The binder in this study covered a mixed surface on the addiction module toxin RelE from Bacteroidota: a strand near the start of the chain, and beside it a helical face where hydrophobic side chains lay among lysines and a glutamate. The binder was a nanobody of 113 residues, numbered here sequentially along the chain and not by an antibody scheme.

Target sequence: MSYNVFVVPQFKKELKKLAKKYPSIKDDFTAFIKTIELNPKQGISLGNNCYKVRIAIQSKGKGKRGGARIITHFLVDKATVFLLSIYDKSSKNNLSKQELIELLKDIPD

Starting nanobody: QVQLQESGGGLVQAGGSLRLSCAASGNTSSLYEMGWYRQAPGKEREFVAAINRNGSTIYADSVKGRFTISRDNAKNTVYLQMNSLKPEDTAVYYCASGAGFYWGQGTQVTVSS

Modelled complex:
């Protein structure tokens, strides 16, 4: 069973910025997509059906702990995962509750 | 690599219809989502509609009920059927995929009253 994956506009902007900095990001993200389609609840729960997933940035060379974070939201009744935000660990460590609430506003109805 | 090519834009009177096409070529097996965005002069690019490879769709509130996104996997083409067009729909419409790694060059849609 695979789940529907959508990417919100803010995520697209953030991913483009990371791709300019790290040449491997497109491949790293493509690999992540395959995993999230099969396991939408991966990562650490943030509440509100949101998760934080660690992914390695191969061109950065720091493993998953030193890589990027992807914020997801899982809609159980629609078998759908939204990718809300992606950021480099070096530029941000934790996401606040208010930031999470603002990200959820980007999900189309 | 993936290339996206939009077509179908043009001039249409309010209340009319247009159908946009976005043909994808190259390594299309990596495309899990394709969508449409639009940008009016002096405004930021805004989301219009998207379709997942499983056929699920999402729409911006401003176009819900008037626009329909669909996909022909055999042709690697996504369509945007735009009905009941309004002058506010005037914009350059862009096809996008691969989480924003791939964008077309855009097609102009102009709705006159």
């Amino acid at each position: 069973m695979s789940y529907n994956v959508f990417v919100v506009p803010q995520f697209k902007k953030e991913l483009k910025k990371l791709a300019k900095k790290y040449p491997s990001i497109k491949d790293d993200f493509t690999a992540f997509i395959k995993t999230i389609e099969l396991n939408p609840k991966q990562g650490i729960s943030l509440g509100n059906n949101c998760y934080k997933v660690r992914i390695a940035i191969q061109s950065k060379g720091k493993g998953k702990r030193g890589g990027a974070r992807i914020i997801t939201h899982f809609l159980v009744d629609k078998a759908t995962v939204f990718l809300l935000s992606i950021y480099d660990k070096s530029s941000k460590n934790n996401l606040s509750k208010q930031e999470l609430i603002e990200l959820l506003k980007d999900i189309p109805d | 690599q993936v290339q996206l090519q939009e077509s179908g834009g043009g001039l249409v009177q309010a209340g009319g219809s247009l159908r946009l096409s976005c043909a994808a070529s190259g390594n299309t097996s990596s495309l899990y989502e394709m969508g449409w965005y639009r940008q009016a002069p002096g405004k930021e690019r805004e989301f219009v509609a998207a379709i997942n490879r499983n056929g699920s769709t999402i729409y911006a509130d401003s176009v819900k009920g008037r626009f329909t996104i669909s996909r022909d996997n055999a042709k690697n083409t996504v369509y945007l059927q735009m009905n009941s067009l309004k002058p506010e729909d005037t914009a350059v419409y862009y096809c996008a995929s691969g989480a924003g790694f791939y964008w077309g060059q855009g097609t102009q849609v102009t709705v006159s009253s």

Nothing was measured in the lab; every structure was a computed model, and every effect was judged from the predicted interface. Each mutant carried one change to the nanobody and was compared with the reference, meaning the best design up to that point, beginning with the starting sequence.

The first mutant, F101Y, altered a CDR3 phenylalanine that rested against L15, A19 and K26 in the target's helices. The change was predicted to be very harmful, and the model could no longer place the nanobody with confidence. Tyrosine adds only a hydroxyl, but that group needs both room and a hydrogen-bond partner, and this largely nonpolar patch may have offered neither.

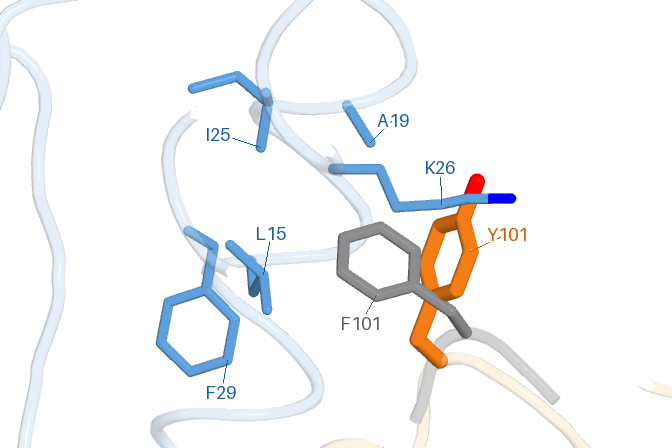
F101Y laid onto the reference pose near target L15, A19 and K26, with the old side chain in gray, the new one in orange and target residues in blue. These views use one predicted model apiece and draw its polar contacts as dashes; only those that persist from model to model count as bonds in the text.

N54D changed a CDR2 asparagine that was hydrogen-bonded to the target's N4. This was predicted to be strongly harmful, leaving no reliable pose. Aspartate has nearly the same shape, but it is negatively charged and its side chain cannot donate a hydrogen bond, so the site may have depended on the neutral amide.

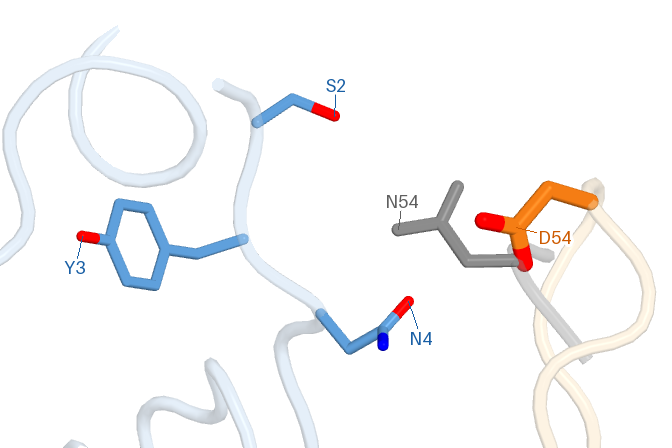
N54D beside target S2, Y3 and N4.

In A96G, the residue replaced was a CDR3 alanine that only grazed the target's K12. The prediction was that the change was harmless, with no gain either, and the reference stayed. The glycine made no consistent contact, and the nanobody's F101 lost touch with target A19. The methyl group apparently contributed little.

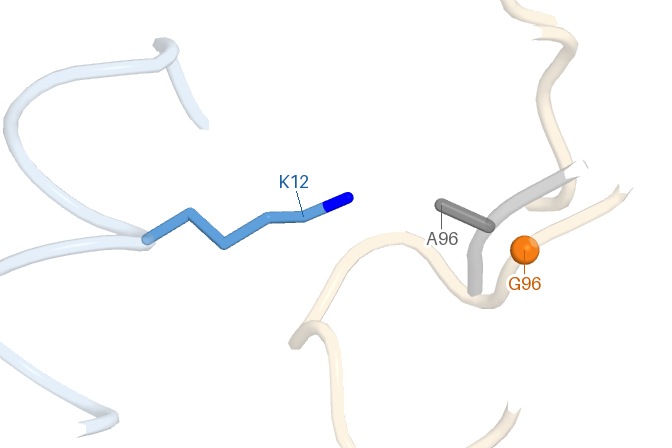
A96G with target K12.

G100D put a side chain on a CDR3 glycine that also brushed target K12. It was predicted to be harmful, and the binding mode became uncertain. An acid beside a lysine looks attractive, but glycine fits tight spaces and adopts backbone angles that other residues resist, which may have mattered more than charge.

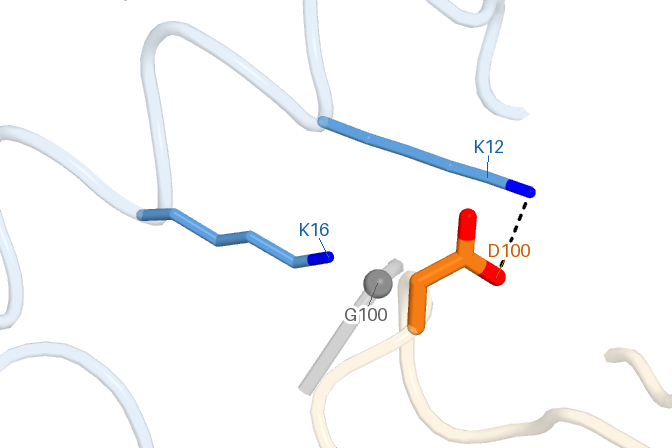
G100D near target K12 and K16.

F101L returned to the ring that lay against the target's L15, A19 and K26. Leucine was predicted to be very harmful here, and no dependable pose emerged. Hydrophobicity alone thus seemed insufficient: a shorter, branched side chain probably could not cover the patch as a flat ring did.

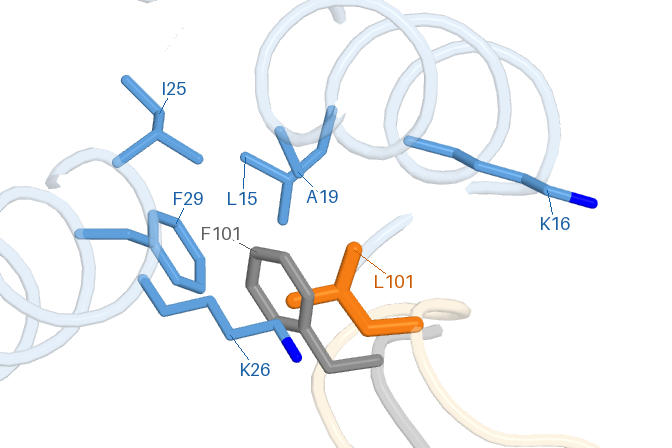
F101L among target L15, A19, K26 and F29.

R53L replaced the CDR2 arginine that formed a salt bridge with the target's E37. A strongly harmful effect was predicted, with the nanobody's placement left in doubt. Leucine can offer a carboxylate neither charge nor hydrogen bonds, so the loop had probably lost an anchor.

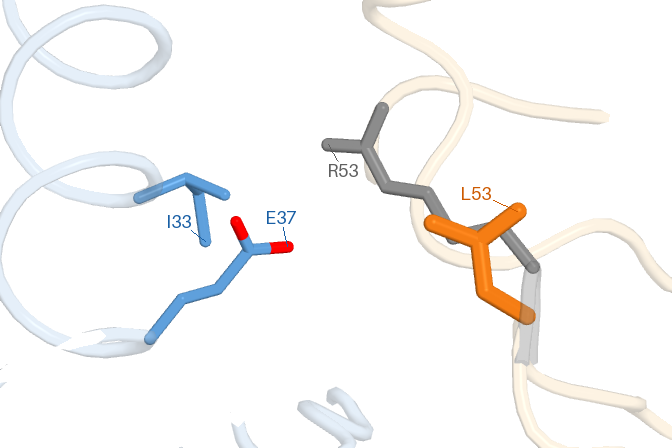
R53L next to target I33 and E37.

With G100T, the glycine at the edge of target K12 became a threonine. This was predicted to be very harmful, and the model settled on no trustworthy arrangement. Since both an acidic and a neutral side chain had done badly, the likely issue was space or loop shape, for which threonine's branching close to the backbone is especially awkward.

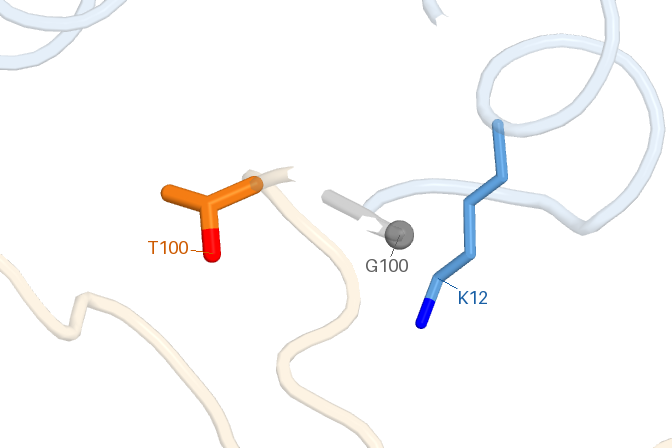
G100T laid onto the reference pose beside target K12.

R53S exchanged the arginine paired with target E37 for a small polar residue. The mutant was predicted to be harmful and had no convincing pose. Serine can form hydrogen bonds, but it presumably lacked the reach and charge to stand in for arginine.

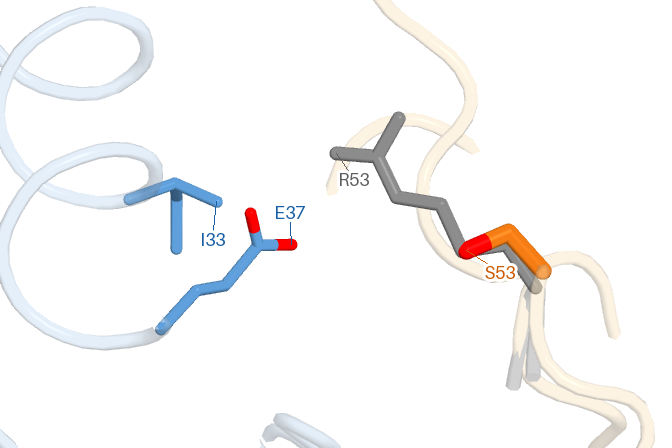
R53S with target I33 and E37.

F101D put an acid in place of the phenylalanine touching the target's L15, A19 and K26. It was predicted to be harmful, and the docking was again unresolved. Any attraction to nearby lysines probably failed to repay the loss of nonpolar contact. The drop was smaller than with tyrosine or leucine, but without reliable poses that order could not be explained.

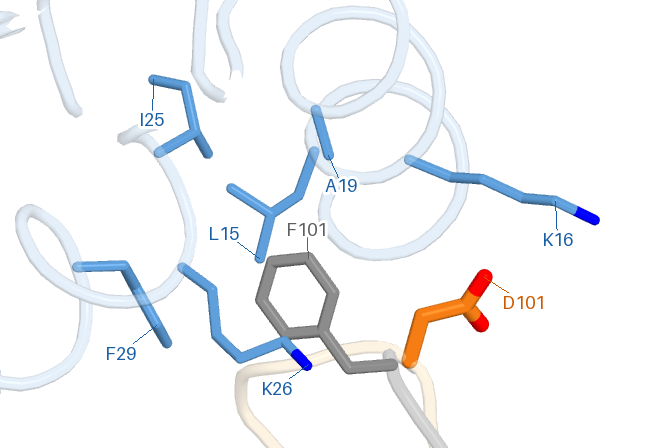
F101D laid onto the reference pose near target L15, K16, A19 and K26.

S56G removed the side chain of a CDR2 serine that hydrogen-bonded to target N4 and lay against N4 and F6. The change was predicted to be helpful, and this mutant became the reference. G56 bonded to N4 through its backbone, while the nanobody's N54 gave up N4 for hydrogen bonds to the target's Y3 backbone and E37. Framework residue Y37 also lost its close packing with target K12. Glycine may have let the CDR2 turn settle more comfortably against the strand.

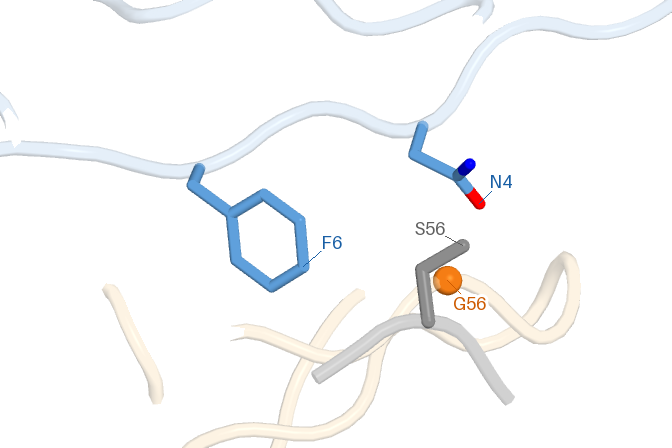
S56G beside target N4 and F6.

On that background, R53Y swapped the arginine bridging to target E37 for an aromatic residue. The predicted effect was very harmful. The tyrosine found no stable contact, the nanobody's N54 lost its bonds to target Y3 and E37, and its Y32 came away from target V5. These wider losses suggested that the arginine helped hold neighbouring residues in place.

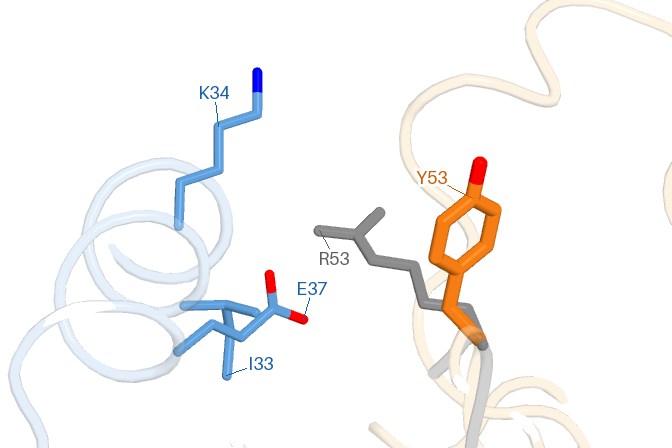
R53Y near target I33, K34 and E37.

Y32F took the hydroxyl off a CDR1 tyrosine that sat against the target's V5, F29 and I33. This was predicted to be helpful and was carried forward with S56G. The phenylalanine kept those contacts and also reached target V7, while the nanobody's E33 gained a hydrogen bond to the V7 backbone. Without a polar tip, the ring could probably nestle further into this hydrophobic patch between strand and helix.

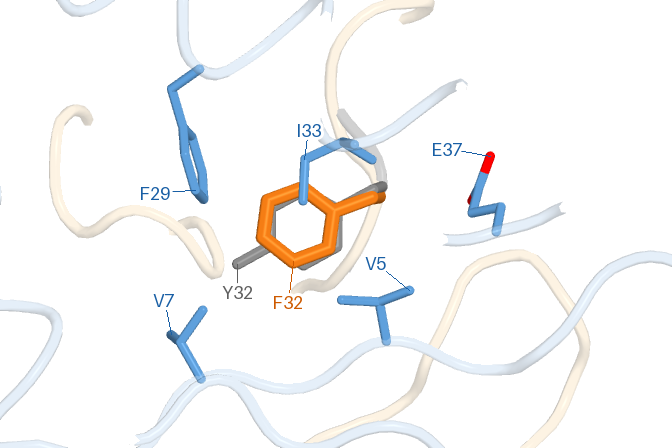
Y32F among target V5, V7, F29 and I33.

I51M changed a CDR2 isoleucine that had only marginal contact with target F6. It was predicted to be harmless but no improvement, so it was not kept. Methionine was just as peripheral, consistent with a position that had little part in the interface.

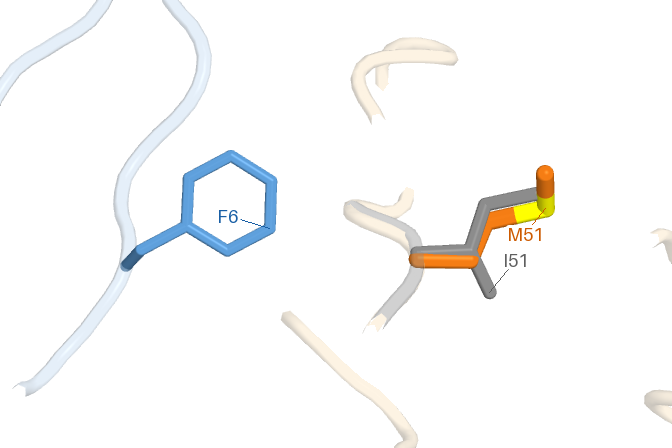
I51M with target F6.

N54T revisited the asparagine, which in the current reference touched target S2 and hydrogen-bonded to the Y3 backbone. The model predicted this change to be harmful. Threonine still touched S2 but bonded to target N4 instead of Y3. As with aspartate, the result suggested that asparagine's amide suited this site in a way that another small polar group did not.

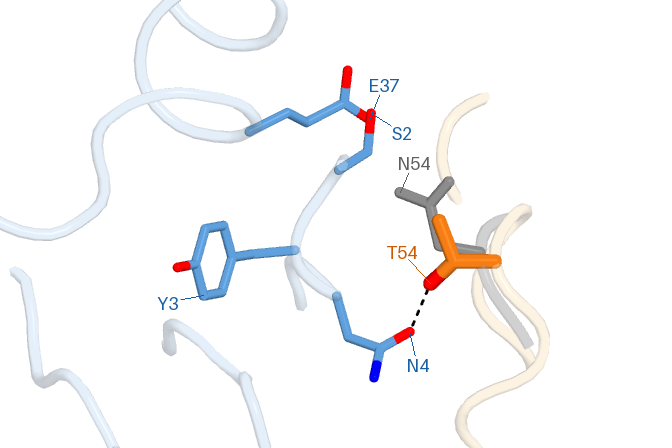
N54T beside target S2, Y3, N4 and E37.

A50T enlarged a CDR2 alanine that lay against the target's F6. It was predicted to be helpful and joined S56G and Y32F in the reference. Threonine kept the F6 contact, although the bond from the nanobody's E33 to the target's V7 backbone disappeared. The larger side chain may have fitted more snugly against the ring, but the contacts alone did not explain the gain.

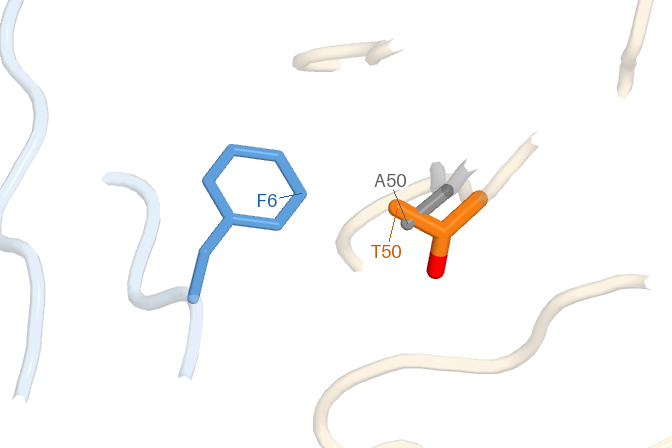
A50T against target F6.

S30G trimmed a CDR1 serine that just skimmed the target's T30. The change was predicted to be harmless, leaving the design about level, and the serine was retained. Glycine made the same faint contact, so the hydroxyl appeared dispensable.

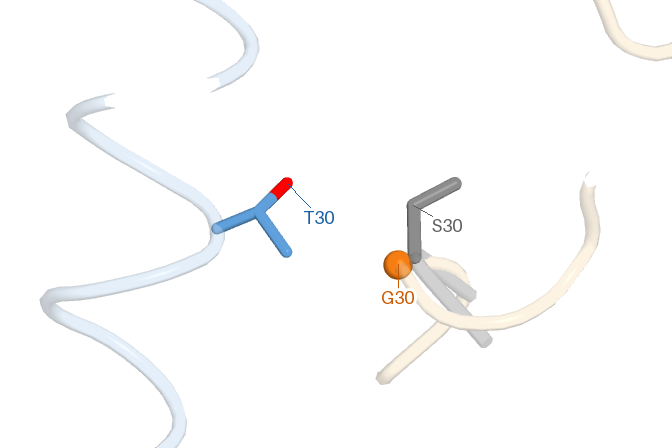
S30G near target T30.

R53N substituted an amide for the arginine in the salt bridge with target E37. Once modelled, it was predicted to be strongly harmful. Asparagine scarcely reached E37, and the nanobody's N54 lost its own bond to that glutamate. Every replacement tried here had removed the positive charge and fared worse, which pointed to a need for a long, basic side chain.

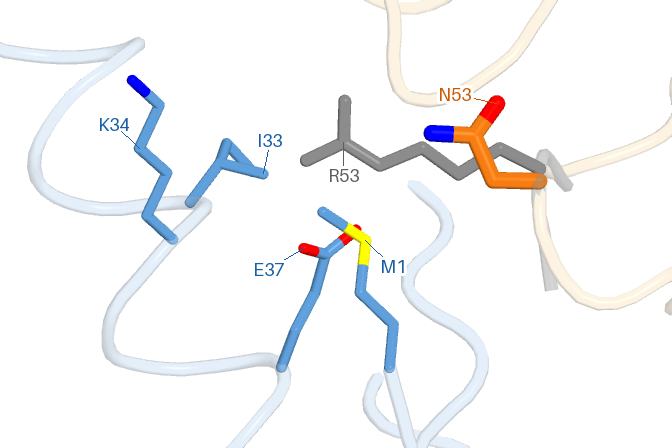
R53N with target I33, K34 and E37.

The best design overall therefore combined Y32F, A50T and S56G. It was predicted to be far better than the starting nanobody, with a confidently modelled interface.

Final nanobody: QVQLQESGGGLVQAGGSLRLSCAASGNTSSLFEMGWYRQAPGKEREFVATINRNGGTIYADSVKGRFTISRDNAKNTVYLQMNSLKPEDTAVYYCASGAGFYWGQGTQVTVSS

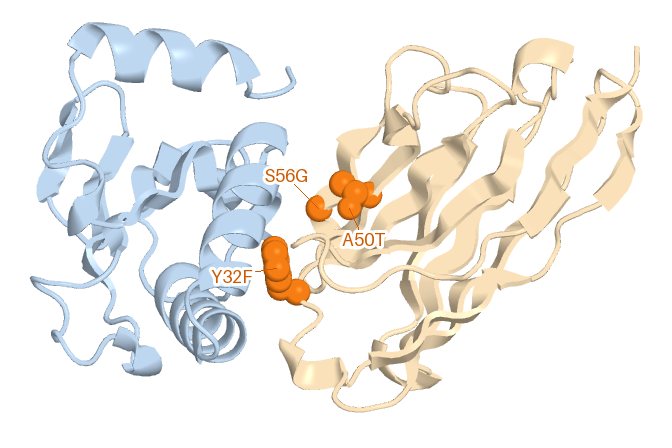
The final complex, with the target in pale blue, the nanobody in pale orange and the side chains that differ from the start as orange spheres.

For this target, the predictions favored a phenylalanine on each of two hydrophobic patches: the binder's F32 against target V5, V7, F29 and I33, and its F101 against L15, A19 and K26. Tyrosine did worse at both, as did leucine and aspartate at 101. The target's F6 was covered by the binder's E33, T50, N52 and I58, with threonine preferred over alanine at 50.

The favored polar contacts came mainly from CDR2. There R53 paired with target E37, N54 bonded to E37 and the Y3 backbone, N52 bonded to the V5 backbone, and G56 met N4 through its own main chain. The binder's Y37 added a hydrogen bond to target K12, though it, E33, N52 and I58 were never varied. The predictions argued against removing the charge at binder position 53, replacing the amide at 54 or adding a side chain at 100, while the changes tried at the peripheral positions 30, 51 and 96 made little difference.